# Side-chain choices in a minibinder against a phage tail lysozyme domain

How can a small protein grip a surface where greasy side chains lie among charged ones and exposed backbone? Covering nonpolar atoms is favorable, but any polar group that loses its water needs a new partner. That is the problem posed by the helices and loops of this site on a phage tail lysozyme domain-containing protein from Gluconacetobacter.

Target sequence: MGGIDPSDLKWRVVAPVLDRLGLGGAAAVNLLTGTALVESRAARLVQDGGGPALGVWQMEPATHDALWGMLEGAEHADLQTRMARMTCTDIPRVRQLIGNLRYGCAMARVKYFFDPAPVPAAKDAVRICAYWKRVYNSALGAGVVDSVHIAAFTTAIRA

Starting minibinder, 69 residues: MKKARYVLYHNPEEKSFAVYDNETEEITRITKEQAIAFYAKYTPDAEIVSVKALDGESSEKIESLRRER

Co-folded model of the target and the binder:
């Protein structure tokens, strides 16, 4: 195990953060825990090869900024406030993706929030992996739905 | 990695969005609501979307495309 213990990540970071956002539940917790495992093995704080992705959830700065743009306005004011309360004021929010695990988790959850399809059933590793591939990693990302990537979500479910 | 048909541009200073269509080579200003719908949209031809910030390089690229017209 080369990164954060999956059970610690799941129960000490992901579940509490998602609950505080009002975007929790077993399915979402398993999705976000598995996303960290598949994107960075919960171990890398920056992208390999000098790419732009940041933090355990590997979010690109352009995506981060666009998600805040999408949150603007009255219709998402409560979520925007809850997100802002996870930030500190002494460094730019985008740089906090690297070391602020609560914020990194929250931003990754927001990326899924804007997709209209519901998160798949909490224990369905195959469908959760496919959901991650479509919504988070997308067709442009290097990830695939295979036994290795599905295993990350199985680990998240069992953690 | 697949090439995106659409590129979603976001300018955080202007708080604006635009979409560039790699097939038609057209760029179109869109609203926040359209950007959300566009970002979430999955159809065969629009399934692939990348997000890019409008910065000096992106602005210059957009100006270059307009000069080609």
């Amino acid at each position: 195990m080369g990164g954060i213990d999956p059970s610690d990540l799941k129960w000490r970071v992901v579940a509490p953060v998602l609950d505080r956002l009002g975007l929790g539940g077993a399915a979402a917790v398993n999705l976000l825990t598995g996303t960290a495992l598949v994107e960075s093995r919960a171990a890398r704080l920056v992208q390999d090869g000098g790419g732009p992705a940041l933090g355990v959830w590997q979010m690109e700065p352009a995506t981060h900024d666009a998600l805040w743009g999408m949150l603007e306005g009255a219709e998402h004011a409560d979520l925007q406030t809850r997100m802002a309360r996870m930030t500190c004021t002494d460094i730019p929010r985008v740089r906090q993706l690297i070391g602020n695990l609560r914020y990194g988790c929250a931003m990754a959850r927001v990326k899924y929030f804007f997709d209209p399809a519901p998160v798949p059933a909490a224990k369905d590793a195959v469908r959760i992996c496919a959901y991650w591939k479509r919504v988070y990693n997308s067709a442009l990302g290097a990830g695939v739905v295979d036994s290795v990537h599905i295993a990350a979500f199985t680990t998240a479910i069992r953690a | 990695m697949k090439k995106a048909r659409y590129v979603l541009y976001h300018n955080p200073e202007e708080k604006s969005f635009a979409v560039y269509d790699n097939e038609t080579e057209e760029i179109t200003r869109i609203t926040k609501e359209q950007a959300i719908a566009f970002y979430a949209k999955y159809t065969p031809d629009a399934e692939i979307v990348s997000v890019k910030a409008l910065d000096g390089e992106s602005s210059e690229k957009i100006e270059s495309l307009r000069r080609e017209r």

All structures and binding effects described here are predicted by computation, and none is measured. Each variant makes one swap in the running best and is compared with it.

## The binder's helix

What does A40M do in the binder's helix? The predicted effect is negative, so Ala40 stays. Methionine offers a longer nonpolar side chain, but neither the start nor this variant can be placed reliably on the target, so contacts cannot explain the difference.

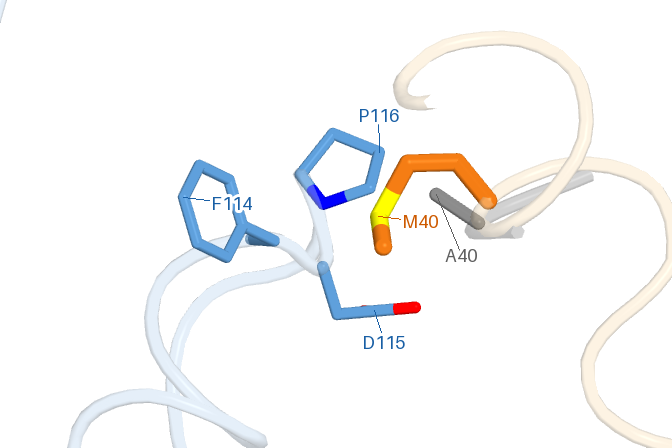
A40M near target Phe114, Asp115 and Pro116, with the old side chain gray, the new one orange and target residues blue. The close-ups each come from a single predicted structure, whose polar contacts are dashed; the text goes by what most predictions agree on, which may be fewer bonds.

Does K32R, exchanging one positive side chain for another in this helix, matter? Predicted binding is stronger, and this variant becomes the running best. The binder now has a credible pose, with Arg32 lying against target Gly69, Met70, Glu72 and Gly73. It hydrogen-bonds to the Met70 backbone and forms a salt bridge with Glu75. Arginine's broad guanidinium group probably serves both partners more easily than lysine's single amine.

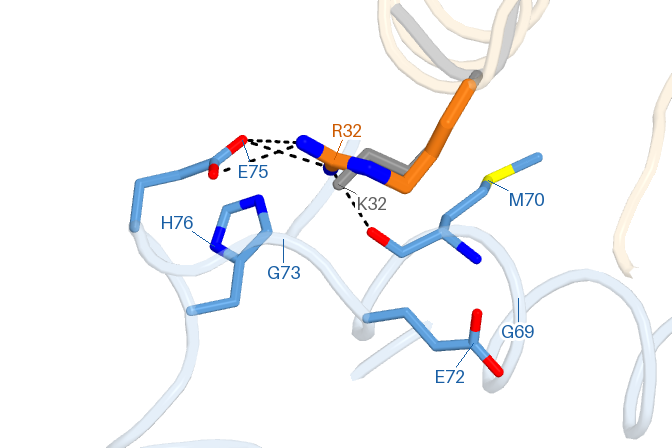
K32R with target Gly69, Met70, Glu72, Gly73 and Glu75.

What if R32F puts an aromatic ring there? The variant is far inferior by the score, and its placement becomes uncertain. Phenylalanine can supply neither the hydrogen bond nor the salt bridge, suggesting that bulk alone is insufficient.

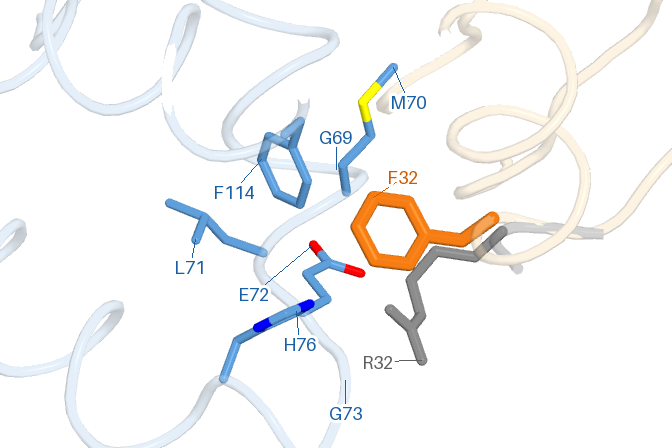
R32F laid onto the earlier design's pose, near target Gly69, Met70, Glu72 and Phe114.

## The strands and the N-terminus

How does F17L fare in the second strand? Predicted binding is much weaker. Binder Phe17 covers target Ala66, Gly69 and Met70, whereas the leucine variant has no dependable pose. Alanine and glycine leave a shallow patch on a helix, which a flat ring may cover better than a branched chain.

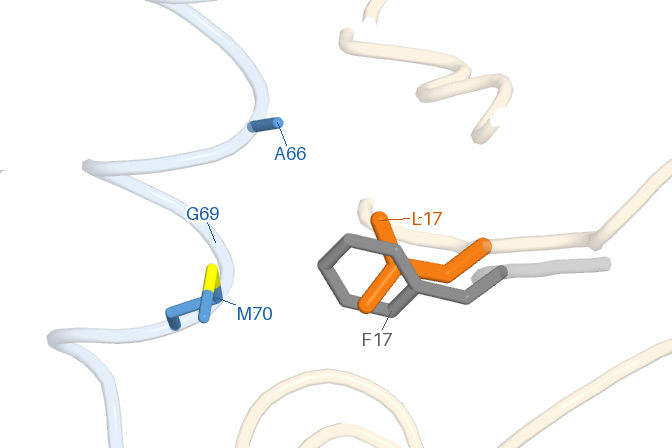
F17L with target Ala66, Gly69 and Met70.

What follows from M1Y at the binder's N-terminus? The predicted effect is negative. Met1 only grazes target Leu140, yet with tyrosine the binding arrangement is unresolved. So light a contact does little to explain the result.

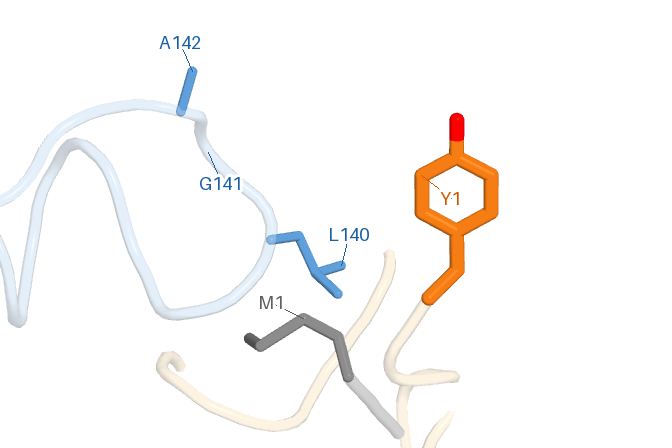
M1Y with target Leu140, Gly141 and Ala142.

How does the first strand respond to L8Y? This variant is far inferior by the score. Binder Leu8 just brushes target Met70, and tyrosine leaves the complex without a reliable model. A larger ring bearing a hydroxyl may disturb the binder's own packing.

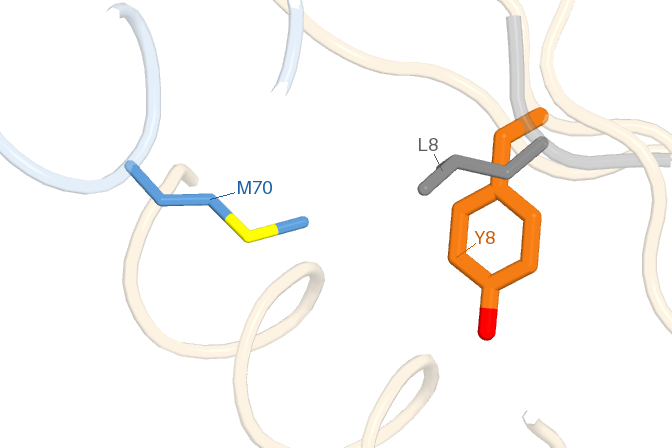
L8Y beside target Met70.

## The loops and the adjoining helix

What does P44D change in the loop after the helix? Predicted binding is stronger, and Asp44 joins Arg32 in the running best. Both proline and aspartate rest against target Arg134. A negative charge may suit that neighbor, although no salt bridge is modelled.

The effect could also come from elsewhere. Binder Met1 gains contact with target Ala142, Tyr39 with target Phe114 and Ile48 with target Thr63, while binder Phe17 loses its packing against Ala66 and Met70.

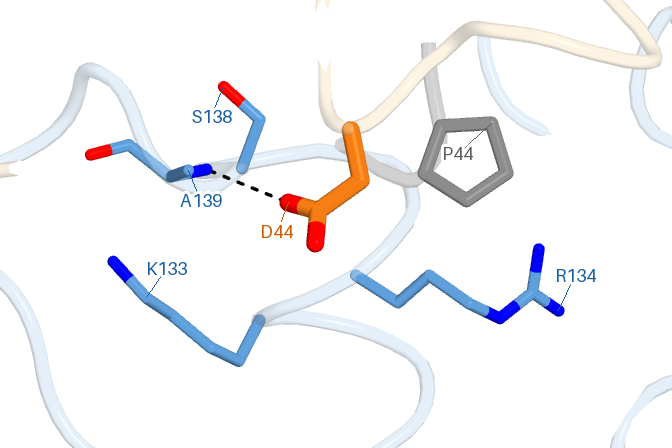
P44D, with the old binder laid onto the new pose, near target Lys133, Arg134, Ser138 and Ala139.

Does F38I in the helix make a difference? The predicted effect is strongly negative. Binder Phe38 has no persistent contact with the target, yet the isoleucine variant cannot be positioned with confidence. The ring may support the binder's fold, and beta-branched isoleucine may fit that space poorly.

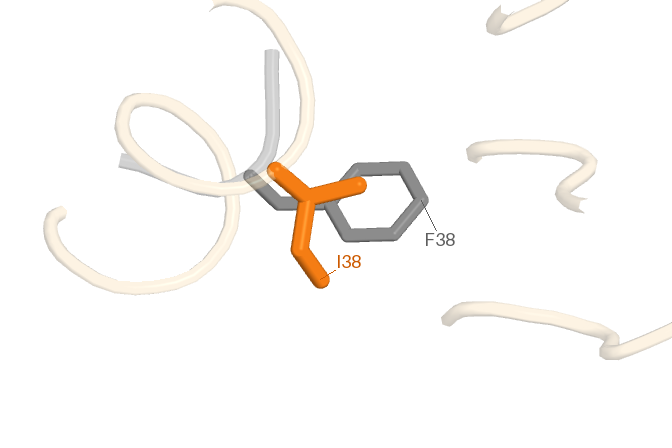
F38I, with no target residue close enough to draw.

What happens when A4G removes a methyl group from the N-terminal loop? The variant is inferior by the score. Ala4 has no steady partner on the target; Gly4 lightly meets target Leu140, while binder Met1 loses target Ala142. Glycine's flexibility may loosen this end of the chain.

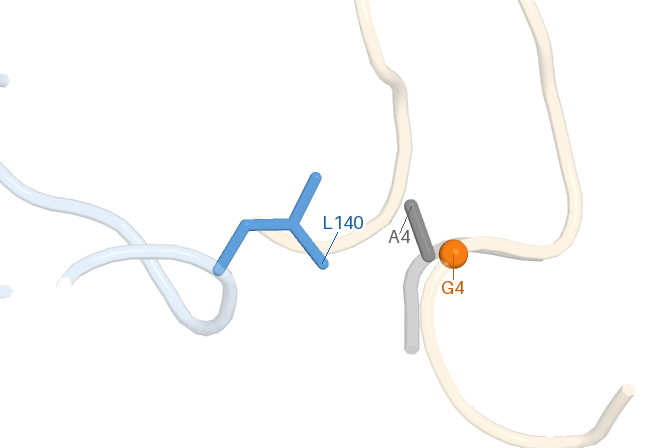
A4G beside target Leu140.

## The sheet against the target's helix

How does H10L play out in the first strand? Predicted binding is much weaker. Binder His10 sits against target Asp65 and Ala66, and no trustworthy pose emerges with leucine. A polar ring is plausibly a better neighbor for a carboxylate than pure hydrocarbon is.

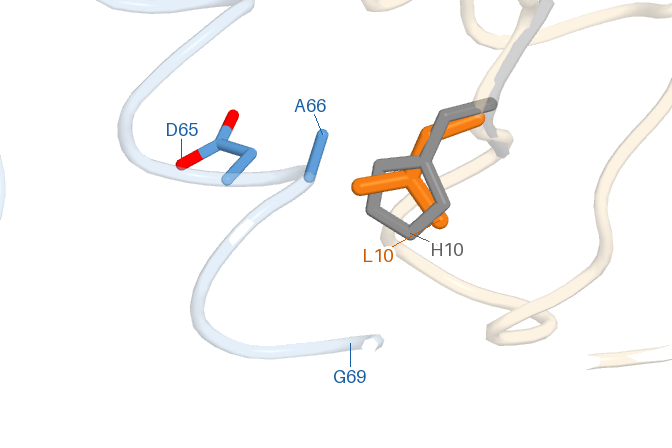
H10L with target Asp65, Ala66 and Gly69.

What about I48W in the fourth strand? It is far inferior by the score. Binder Ile48 fits against target Ala62, Thr63 and Ala66, while the tryptophan variant's position is uncertain. These small target residues allow a close approach, which a bulky indole probably obstructs.

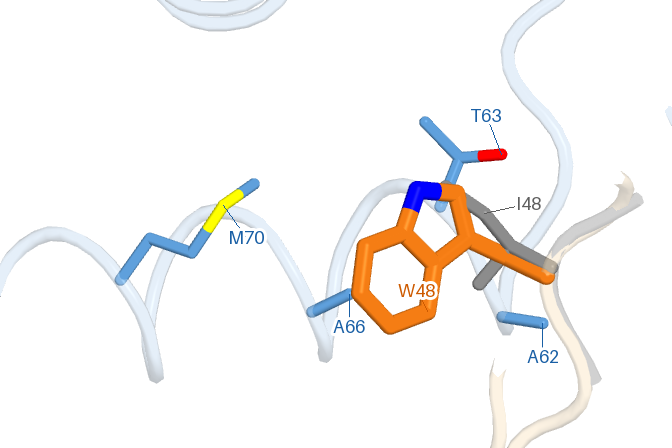
I48W with target Ala62, Thr63, Ala66 and Met70.

## The loop beside target Arg134

What is the effect of D44S, which puts a neutral polar group in this loop? Predicted binding is weaker. Ser44 keeps the contact with target Arg134 and adds a backbone-to-backbone hydrogen bond with target Ala139, but binder Met1 loses its packing against target Leu140, Gly141 and Ala142. The new bond apparently does not offset the lost charge and packing.

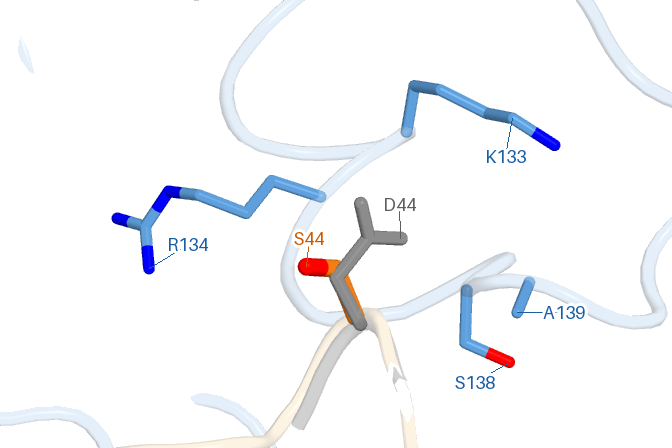
D44S with target Lys133, Arg134, Ser138 and Ala139.

And D44L, with a nonpolar side chain? The predicted effect is strongly negative. Leu44 contacts target Arg134 and Ser138, and binder Thr43 hydrogen-bonds to the Arg134 backbone, but Met1 loses the same packing as with serine. Leucine's larger penalty may reflect the cost of placing hydrocarbon among polar groups. Asp44 stays.

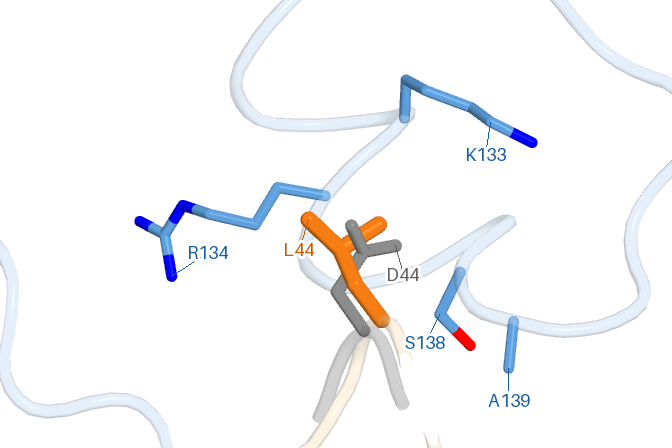
D44L with target Lys133, Arg134, Ser138 and Ala139.

## Across the helix and sheet

How does R32Y, a ring with a hydroxyl, compare in the binder's helix? Predicted binding is much weaker. Arg32 lies along target Gly69 and Met70, bonding to the Met70 backbone and pairing with Glu75; tyrosine yields no convincing pose. Together with lysine and phenylalanine, this suggests that both arginine's charge and its shape matter.

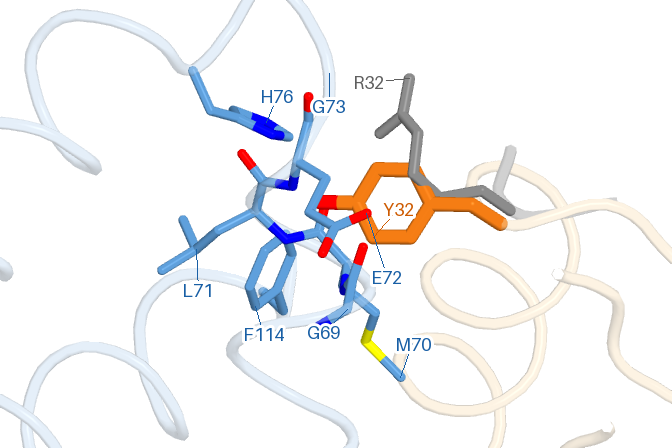
R32Y laid onto the earlier design's pose, near target Gly69, Met70, Glu72 and Phe114.

What does I48P do to the fourth strand? The variant is far inferior by the score. Proline only skims target Ala62, Thr63 and Ala66, where isoleucine packs. Binder Phe17 regains target Met70 and Thr43 hydrogen-bonds to target Asp115, but Met1 loses target Leu140, Gly141 and Ala142. Proline has less reach and no backbone NH, so it may impair both packing and strand geometry.

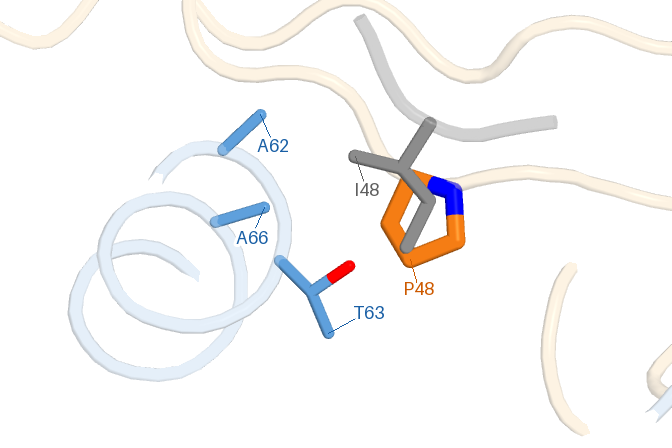
I48P with target Ala62, Thr63 and Ala66.

## Around the first strand and the loops

How does the N-terminal loop take the larger side chain of A4I? The predicted effect is strongly negative. Unlike alanine, Ile4 packs against target Ala139 and Leu140, but binder Met1 gives up target Leu140, Gly141 and Ala142. The two binder residues may compete for the same target loop.

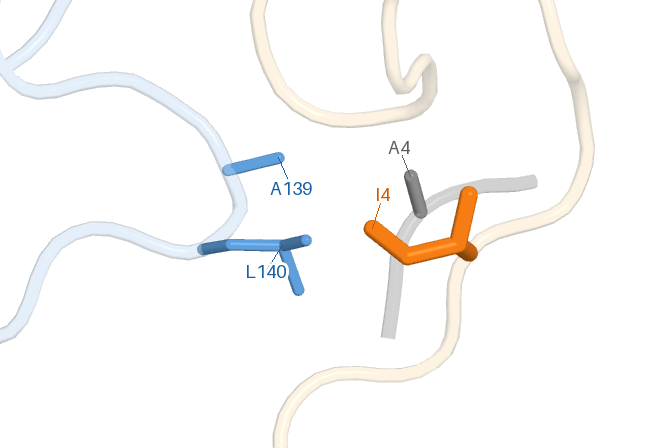
A4I with target Ala139 and Leu140.

What comes of N11S in the first strand? The variant is superior by the score, and Ser11 is carried forward. Neither asparagine nor serine makes lasting contact with the target, so the contacts leave this gain unexplained.

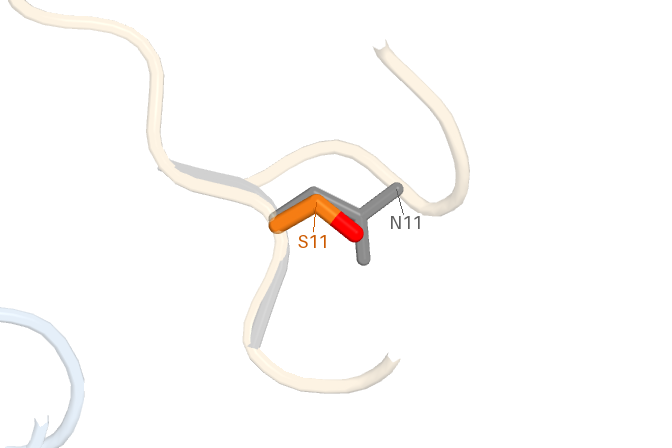
N11S, with no target residue close enough to draw.

With Ser11 next door, how does H10L fare? Predicted binding is again much weaker. His10 still rests on target Asp65 and Ala66 in the running best, and leucine again leaves the pose in doubt. The preference for histidine holds with either neighbor.

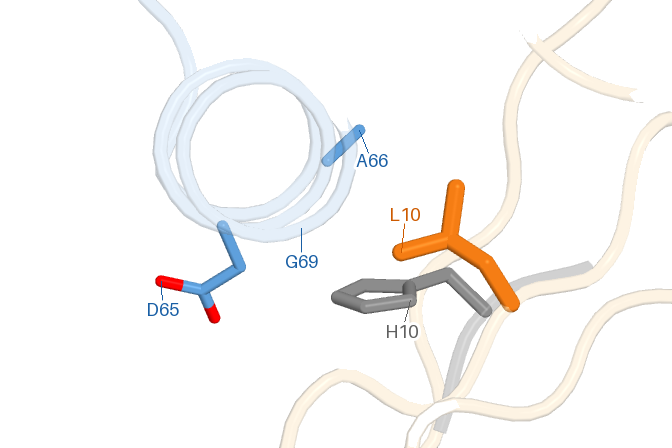
H10L near target Asp65, Ala66 and Gly69.

What happens when T43G removes a side chain from the loop after the helix? The predicted effect is positive, and Gly43 enters the running best. Thr43 leans on target Val135, whereas glycine only brushes target Ser138. Binder Asp44, however, gains a backbone-to-backbone hydrogen bond with target Ala139. Glycine's conformational freedom may let the loop make this bond while keeping its aspartate.

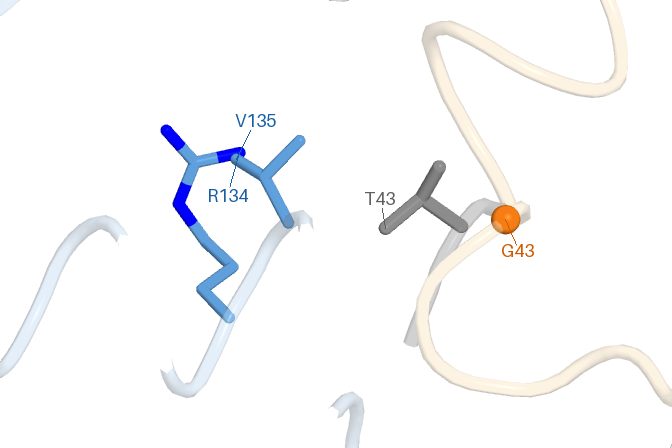
T43G with target Arg134 and Val135.

## The whole interface

The overall best design combines K32R, P44D, N11S and T43G. It is far superior to the start by the score, and its interface is predicted with confidence.

Final sequence: MKKARYVLYHSPEEKSFAVYDNETEEITRITREQAIAFYAKYGDDAEIVSVKALDGESSEKIESLRRER

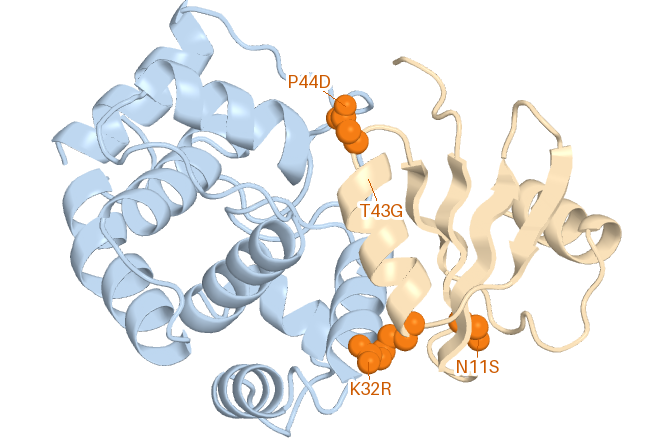
The final complex, with the target pale blue, the binder pale orange and side chains that differ from the start as orange spheres.

What does this target want from a binder? The predictions favor arginine at binder position 32, reaching target Glu75 and the Met70 backbone. Along the target's helix, they favor the binder's polar His10 beside Asp65, flat Phe17 over Gly69 and Met70, and medium-sized, nonpolar Ile48 against Ala62 and Thr63. Binder Ile36 and Tyr39 also cover target Met70 and Phe114, though no swap tests them.

Facing the target's loops, the predictions favor flexible Gly43 followed by acidic Asp44, which meets target Arg134 and Ser138 and hydrogen-bonds to Ala139. Alanine suits binder positions 4 and 40, against target Leu140 and Pro116 respectively, with binder Met1 resting on target Gly141.

The predictions disfavor aromatic rings at binder position 32, leucine at 10, 17 or 44, tryptophan or proline at 48, and extra bulk at 4. They also favor keeping binder Leu8, Ser11 and Phe38, so a residue that hardly meets the target is not necessarily free to change.